The chemical problem at this site was that charged and greasy side chains lay side by side on a mostly helical surface, so a binder had to accommodate both. The target was an MpsC domain-containing protein of the Na+-translocating membrane potential-generating system, from Bacillales, and the binder was an antibody Fv, numbered sequentially along each chain. All structures were modeled, so every effect on binding was a prediction rather than a measurement.

The target sequence was: MEKSIQSELSSYIGRLFRDNFGKGPASVYVSIKADYVVIHLRDFLAPMERVLVSKHQNLMVEETRDLLMEELLPDIKATLRVRLDTEIDELYYDWSLSNRSGIILARINANELKEEDDYPEKDNVHEPFAE

The starting antibody was: VH: QVQLVQSGAEVKKPGASVKVSCKASGYTFIFLNFSWVRQAPGQGLEWMGVILAGSRTEYAQKLQGRVTMTTDTSTSTAYMELRSLRSDDTAVYYCARYKVLGLDVWGQGTTVTVSS VL: DIQMTQSPSSLSASVGDRVTITCRASEDIFSFFSWYQQKPGKAPKLLIYAASILQTGVPSRFSGSGSGTDFTLTISSLQPEDFATYYCQQTFDLMTFGQGTKLEIK

This is the structural model for those sequences.
Amino acid sequence: MEKSIQSELSSYIGRLFRDNFGKGPASVYVSIKADYVVIHLRDFLAPMERVLVSKHQNLMVEETRDLLMEELLPDIKATLRVRLDTEIDELYYDWSLSNRSGIILARINANELKEEDDYPEKDNVHEPFAE
Amino acid sequence: QVQLVQSGAEVKKPGASVKVSCKASGYTFIFLNFSWVRQAPGQGLEWMGVILAGSRTEYAQKLQGRVTMTTDTSTSTAYMELRSLRSDDTAVYYCARYKVLGLDVWGQGTTVTVSS
Amino acid sequence: DIQMTQSPSSLSASVGDRVTITCRASEDIFSFFSWYQQKPGKAPKLLIYAASILQTGVPSRFSGSGSGTDFTLTISSLQPEDFATYYCQQTFDLMTFGQGTKLEIK
């Protein structure tokens, strides 16, 4: 089966999270639409983080995730730039701990990419390297 | 700048153990994953194992049972202990930072010589 | 265990030549793959990670390609400082190195 760029990015992000946060997300969903790449992560909290959230320590979990994420952003940006053959204008991320989800959003130069379908393919959803 | 500085050369007899240290500087230790790699004289690189997120370890199959990798976050130091040493364990032992699916920063190496 | 087989084992080339070194994995490893350079008496140096992403500070004459089982390191115009041994590594399941390719300058 031919690998899609969405599949490769999903595998990369899943492994990156597993190795650096102790647990990978249960799923990583990548969508490429117009000027944006959306990477949606589900169920990424490690067991210790789930305990902290259950004790209303959401800010602590988010601050820790932000610190680690800031160390990883340059490599994520480089990977997106190379795999998509485009400049990355802006890169954002955020966490919704109550929804057990996270998002990485990249704004790209749409002139450098072919027009994509309106909806991501269902085969863009991959099981990450979870523990 | 992240730097990894390893402990000095060791000479050991067969059956002994060796514990090599690797001190990280210029980086917060909680963000470092460490891999250990050895190289026998005139030979290629041999992966020994990795310690991830300060506690989860994966070891090369041939070393299972003889190797232990640990970290001490208070001193930003990783350790590799190899037990029941044999002459074919003579090698240069490297620690390396594992980040973004590669070993991007390497220590200077520690020569361990095992001889009768 | 995943085996990594490099070709060739050694190679002689002239300054300015285009050099290609290949590495084959015994099973599909996606792009969990890296290339290293090692000069005598020195620690290895990461050149390329995730099959094709150039490490910061590595000259642009180095490039990597491939995914799945077949991977290639290319040096587009060989320089005198590129004399070294090159290693591939998979990072998909454990972390296995290839046997190395010694690059000698004619």

The first round changed heavy-chain alanine 53 to serine and light-chain phenylalanine 32 to valine, and was predicted to weaken binding greatly. Phe32 had rested against the target's Ser11 and Arg15, while Ala53 grazed Asp19 and Gly22. The variant could not be placed reliably, leaving the cause uncertain.

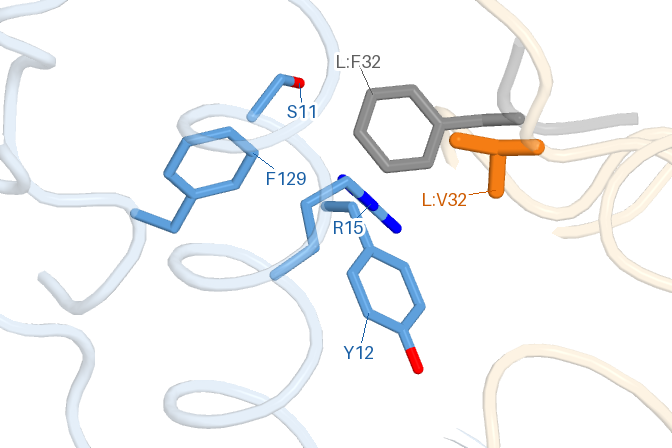
Light-chain phenylalanine 32 to valine near target Ser11, Tyr12 and Arg15, with the old side chain gray, the new one orange and target residues blue. Each close-up shows one of several predicted models, with close polar atoms joined by dashes; the discussion ignores those that don't recur across predictions.

Next came light-chain aspartate 28 to leucine and phenylalanine 32 to arginine, which scored far below the running best. Again no dependable pose emerged. Leucine could not keep Asp28's salt bridge to target Lys3, and arginine may have been repelled by target Arg15.

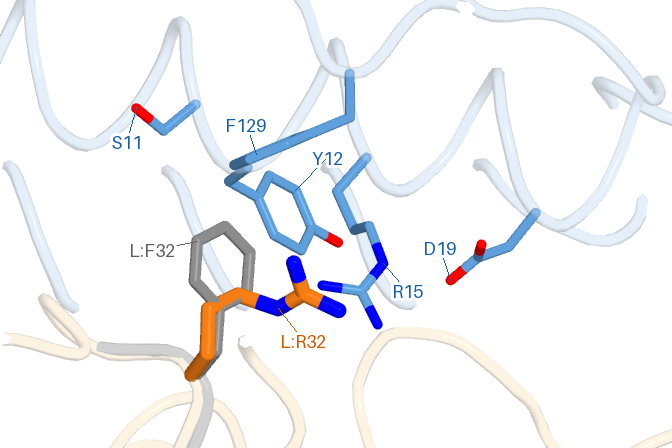
Light-chain phenylalanine 32 to arginine, overlaid on the earlier pose near target Tyr12, Arg15 and Asp19.

Heavy-chain asparagine 33 to arginine, with valine 100 to arginine, was computed to be strongly unfavorable. Asn33 had hydrogen-bonded to target Asn20 and the Asp19 backbone, and Val100 had nestled against Tyr12 and Leu16. The new arrangement was uncertain, but long, charged chains plausibly fitted these spots poorly.

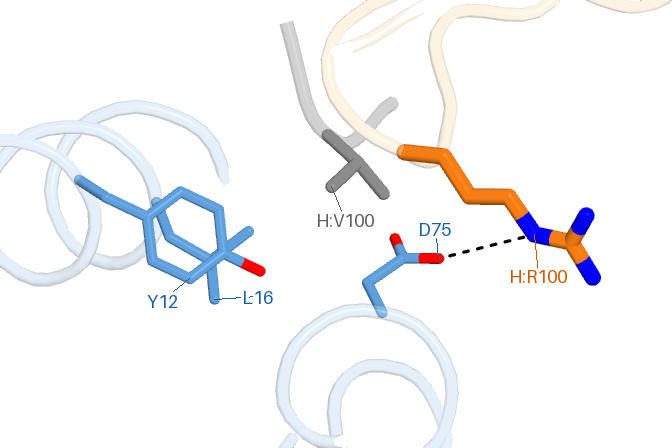
Heavy-chain valine 100 to arginine near target Tyr12, Leu16 and Asp75.

Light-chain serine 52 to glutamine and isoleucine 53 to leucine scored level with the running best. Position 52 lost its hydrogen bond to target Arg83, and position 53 kept Val82 but left Ala78 and Thr79. This patch seemed forgiving.

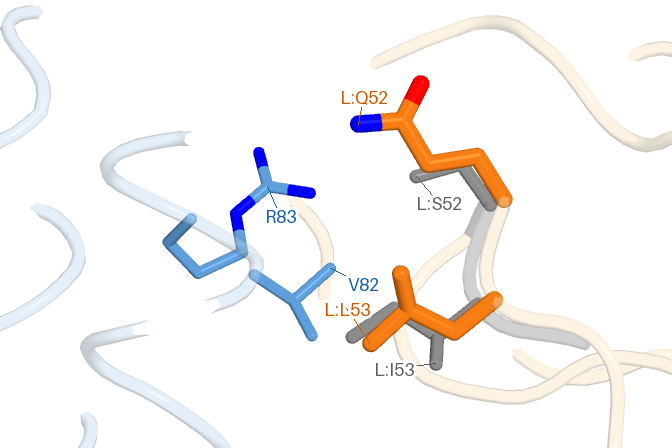
Light-chain serine 52 to glutamine and isoleucine 53 to leucine near target Val82 and Arg83, with the old binder overlaid on the new pose.

Changing heavy-chain tyrosine 27 to arginine and light-chain aspartate 28 to glutamate left predicted binding about the same. Tyr27's packing against target Glu71 and Asp28's salt bridge to Lys3 both vanished, suggesting that neither was essential. The starting antibody remained the running best.

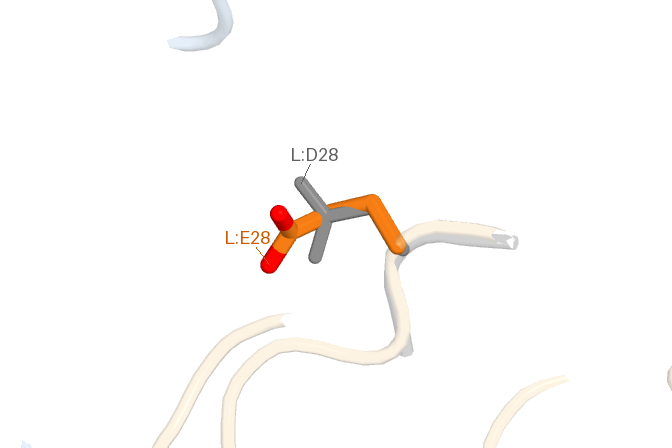
Light-chain aspartate 28 to glutamate, with the old binder overlaid on the new pose and no target residue near enough to draw.

Light-chain aspartate 28 to tryptophan, on its own, was predicted to strengthen binding and was carried forward. The salt bridge gave way to packing against target Met1 and Lys3, and light-chain Ser31 gained a backbone hydrogen bond to Glu8, though heavy-chain Asn33 lost its bond to Asp19. Lysine's stem is hydrocarbon, and covering it and the methionine with a broad ring probably outweighed an exposed charge pair.

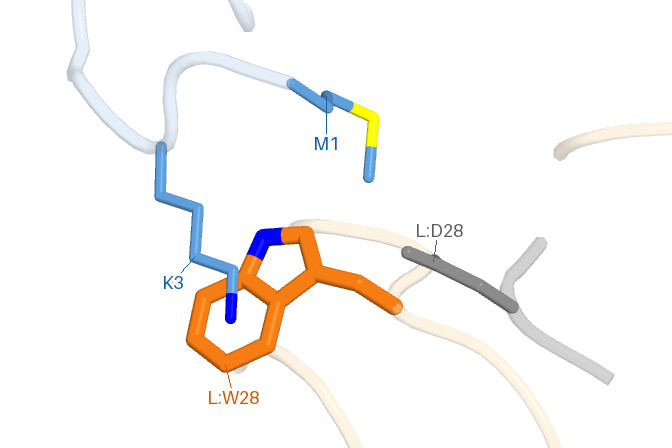
Light-chain tryptophan replacing aspartate 28, beside target Met1 and Lys3.

The following round paired heavy-chain tyrosine 98 to serine with light-chain phenylalanine 92 to tyrosine. It scored above the running best, and both replacements were kept. Tyr92 preserved a backbone hydrogen bond to target Arg15 and reached Met1, whereas Ser98 gave up Tyr98's hydrogen bonds to Arg15 and Asp19. The contacts did not clearly explain the gain, and neither replacement was tested alone.

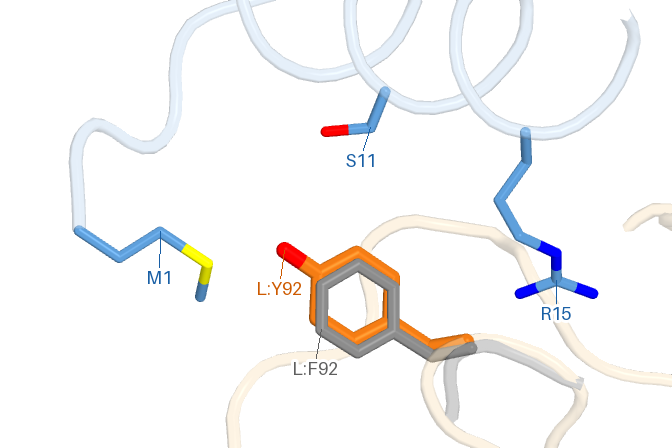
Light-chain phenylalanine 92 to tyrosine near target Met1, Ser11 and Arg15.

Heavy-chain arginine 56 to aspartate, with light-chain phenylalanine 30 to tyrosine, was computed to be unfavorable. Arg56 had formed a salt bridge with target Asp19 and a hydrogen bond to the Arg18 backbone; aspartate merely brushed Gly22, and its charge may have suited nearby Asp19 badly. Tyr30 kept its predecessor's packing and bonded to the Glu2 backbone, but light-chain Trp28 and Tyr92 lost Met1, so either replacement could have contributed.

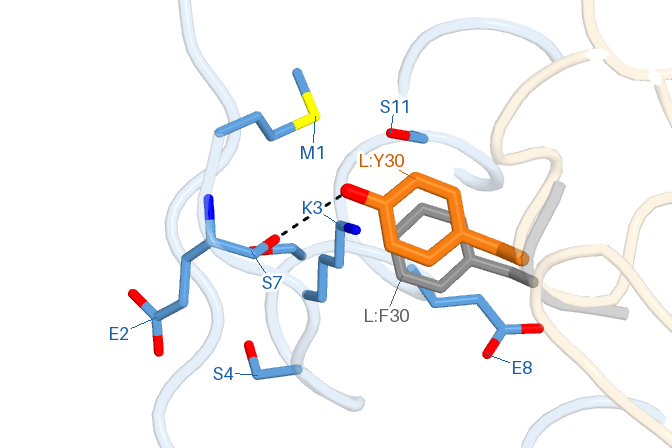
Light-chain phenylalanine 30 to tyrosine among target Met1, Glu2, Lys3, Ser7 and Glu8.

Heavy-chain phenylalanine 31 to isoleucine and light-chain tyrosine 49 to tryptophan were together predicted to strengthen binding, and became part of the running best. Ile31 still lay against target Asn20 and Leu68, and exchanged packing on Glu71 for a backbone hydrogen bond to it. Trp49, a framework residue, met Asp75 and Ala78 where tyrosine had made no lasting contact. Its larger ring may have filled a gap, though the credit could not be divided.

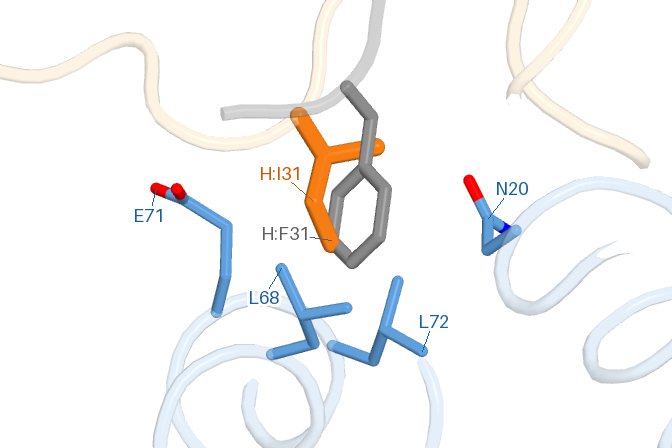
Heavy-chain phenylalanine 31 to isoleucine near target Asn20, Leu68, Glu71 and Leu72.

With heavy-chain lysine 99 to serine and light-chain tyrosine 92 to threonine, the design scored far below the running best. No trustworthy pose was found. Serine could not reproduce Lys99's salt bridge to target Asp75, and threonine removed a ring beside Arg15; either loss might have mattered.

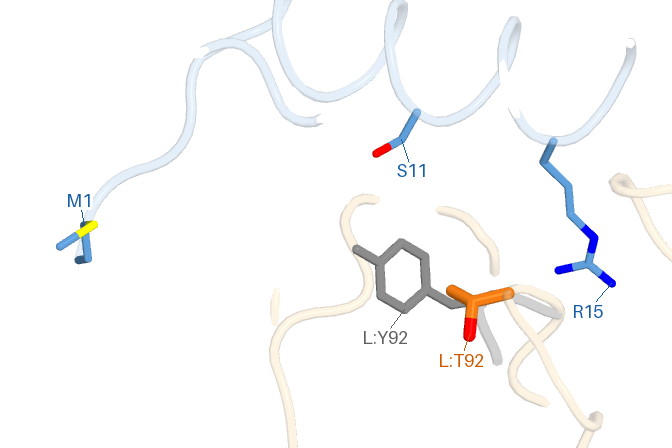
Light-chain tyrosine 92 to threonine near target Met1, Ser11 and Arg15.

Heavy-chain serine 55 to glycine and arginine 56 to isoleucine were computed to be roughly neutral. Position 55 had no stable contact either way, and Ile56 lost the bond to the target's Arg18 backbone, only skimming Gly22. Arginine, by then without its Asp19 salt bridge, appeared dispensable.

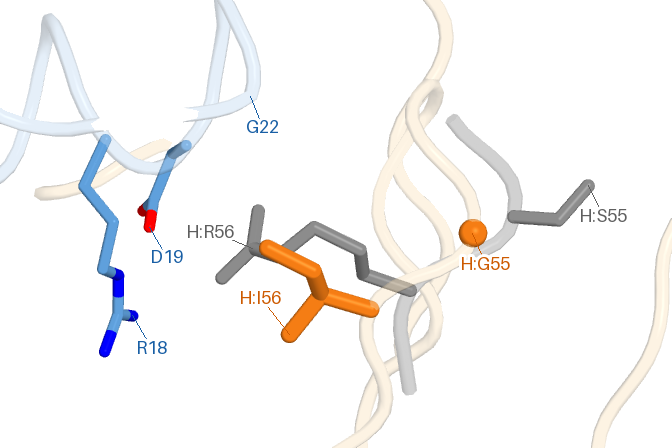
Heavy-chain serine 55 to glycine and arginine 56 to isoleucine near target Arg18, Asp19 and Gly22.

Heavy-chain isoleucine 30 to serine, with light-chain phenylalanine 30 to serine, was predicted to weaken binding sharply. Ile30 had covered target Leu67 and Leu68, and Phe30 had spanned Met1, Lys3, Ser7 and Glu8. The serines made almost no contact, so lost nonpolar packing was the likely cause.

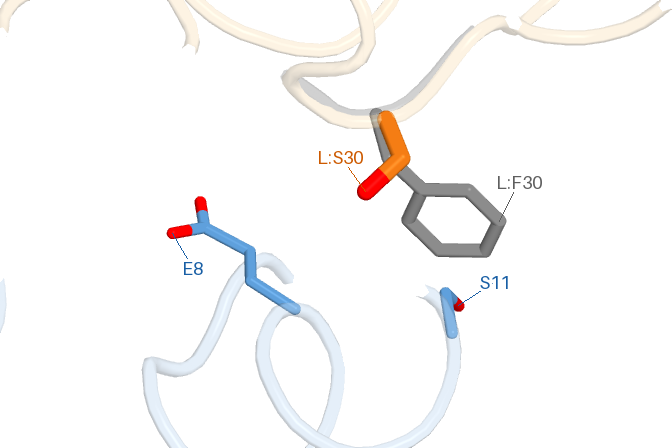
Light-chain phenylalanine 30 to serine near target Glu8 and Ser11, with the old binder overlaid on the new pose.

Heavy-chain serine 55 to glycine, this time alone, scored about even with the running best and was not kept. Neither residue engaged the target steadily, and neighboring heavy-chain Ala53 and Arg56 lost hydrogen bonds at no evident cost.

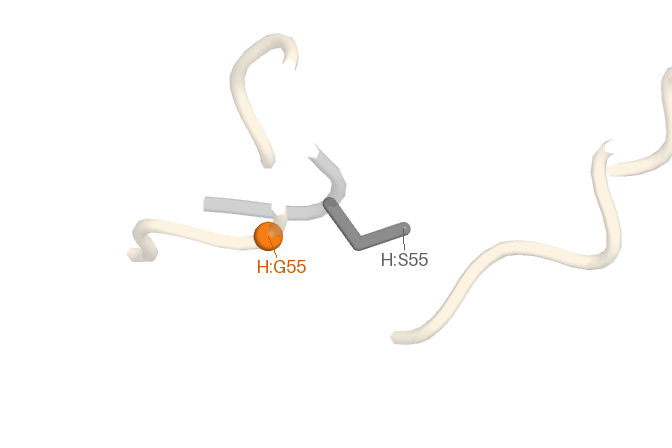
Heavy-chain serine 55 to glycine, with no target residue near enough to draw.

Heavy-chain leucine 101 to phenylalanine was computed to be unfavorable. The ring kept leucine's contact with target Tyr12 and added Thr79. These contacts did not explain the decline, though a bulkier, stiffer side chain may have fitted awkwardly.

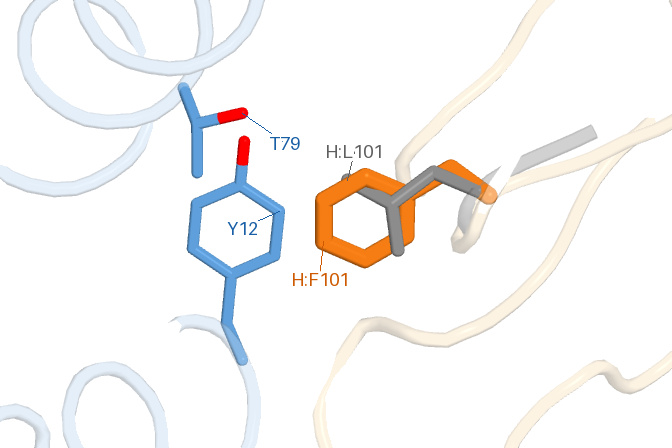
Heavy-chain leucine 101 to phenylalanine beside target Tyr12 and Thr79.

The best design overall carried heavy-chain Ile31 and Ser98 with light-chain Trp28, Trp49 and Tyr92. It scored far above the start, with a confidently modeled interface.

Its sequence was: VH: QVQLVQSGAEVKKPGASVKVSCKASGYTFIILNFSWVRQAPGQGLEWMGVILAGSRTEYAQKLQGRVTMTTDTSTSTAYMELRSLRSDDTAVYYCARSKVLGLDVWGQGTTVTVSS VL: DIQMTQSPSSLSASVGDRVTITCRASEWIFSFFSWYQQKPGKAPKLLIWAASILQTGVPSRFSGSGSGTDFTLTISSLQPEDFATYYCQQTYDLMTFGQGTKLEIK

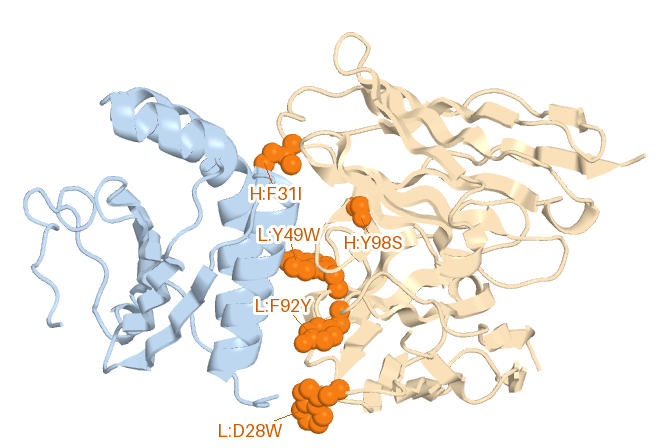
The whole final complex, with the target pale blue, the binder pale orange and side chains differing from the start as orange spheres.

What did this target want? The predictions favored aromatic light-chain side chains: Trp28 and Phe30 over the target's N-terminal stretch, Phe32 against Ser11 and Tyr12, Trp49 beside Asp75 and Ala78, and Tyr92 by Arg15. On the heavy chain, they favored aliphatic Ile30 and Ile31 against target Leu68, and Val100 and Leu101 against Tyr12. They also favored keeping heavy-chain Lys99 paired with target Asp75 and Asn33 bonded to Asn20, although much of this evidence came from paired replacements.

Heavy-chain 55 and light-chain 52 and 53 appeared tolerant. The predictions argued against shrinking the nonpolar anchors, putting arginine in their place or enlarging heavy-chain Leu101, and, less firmly, against aspartate at heavy-chain 56.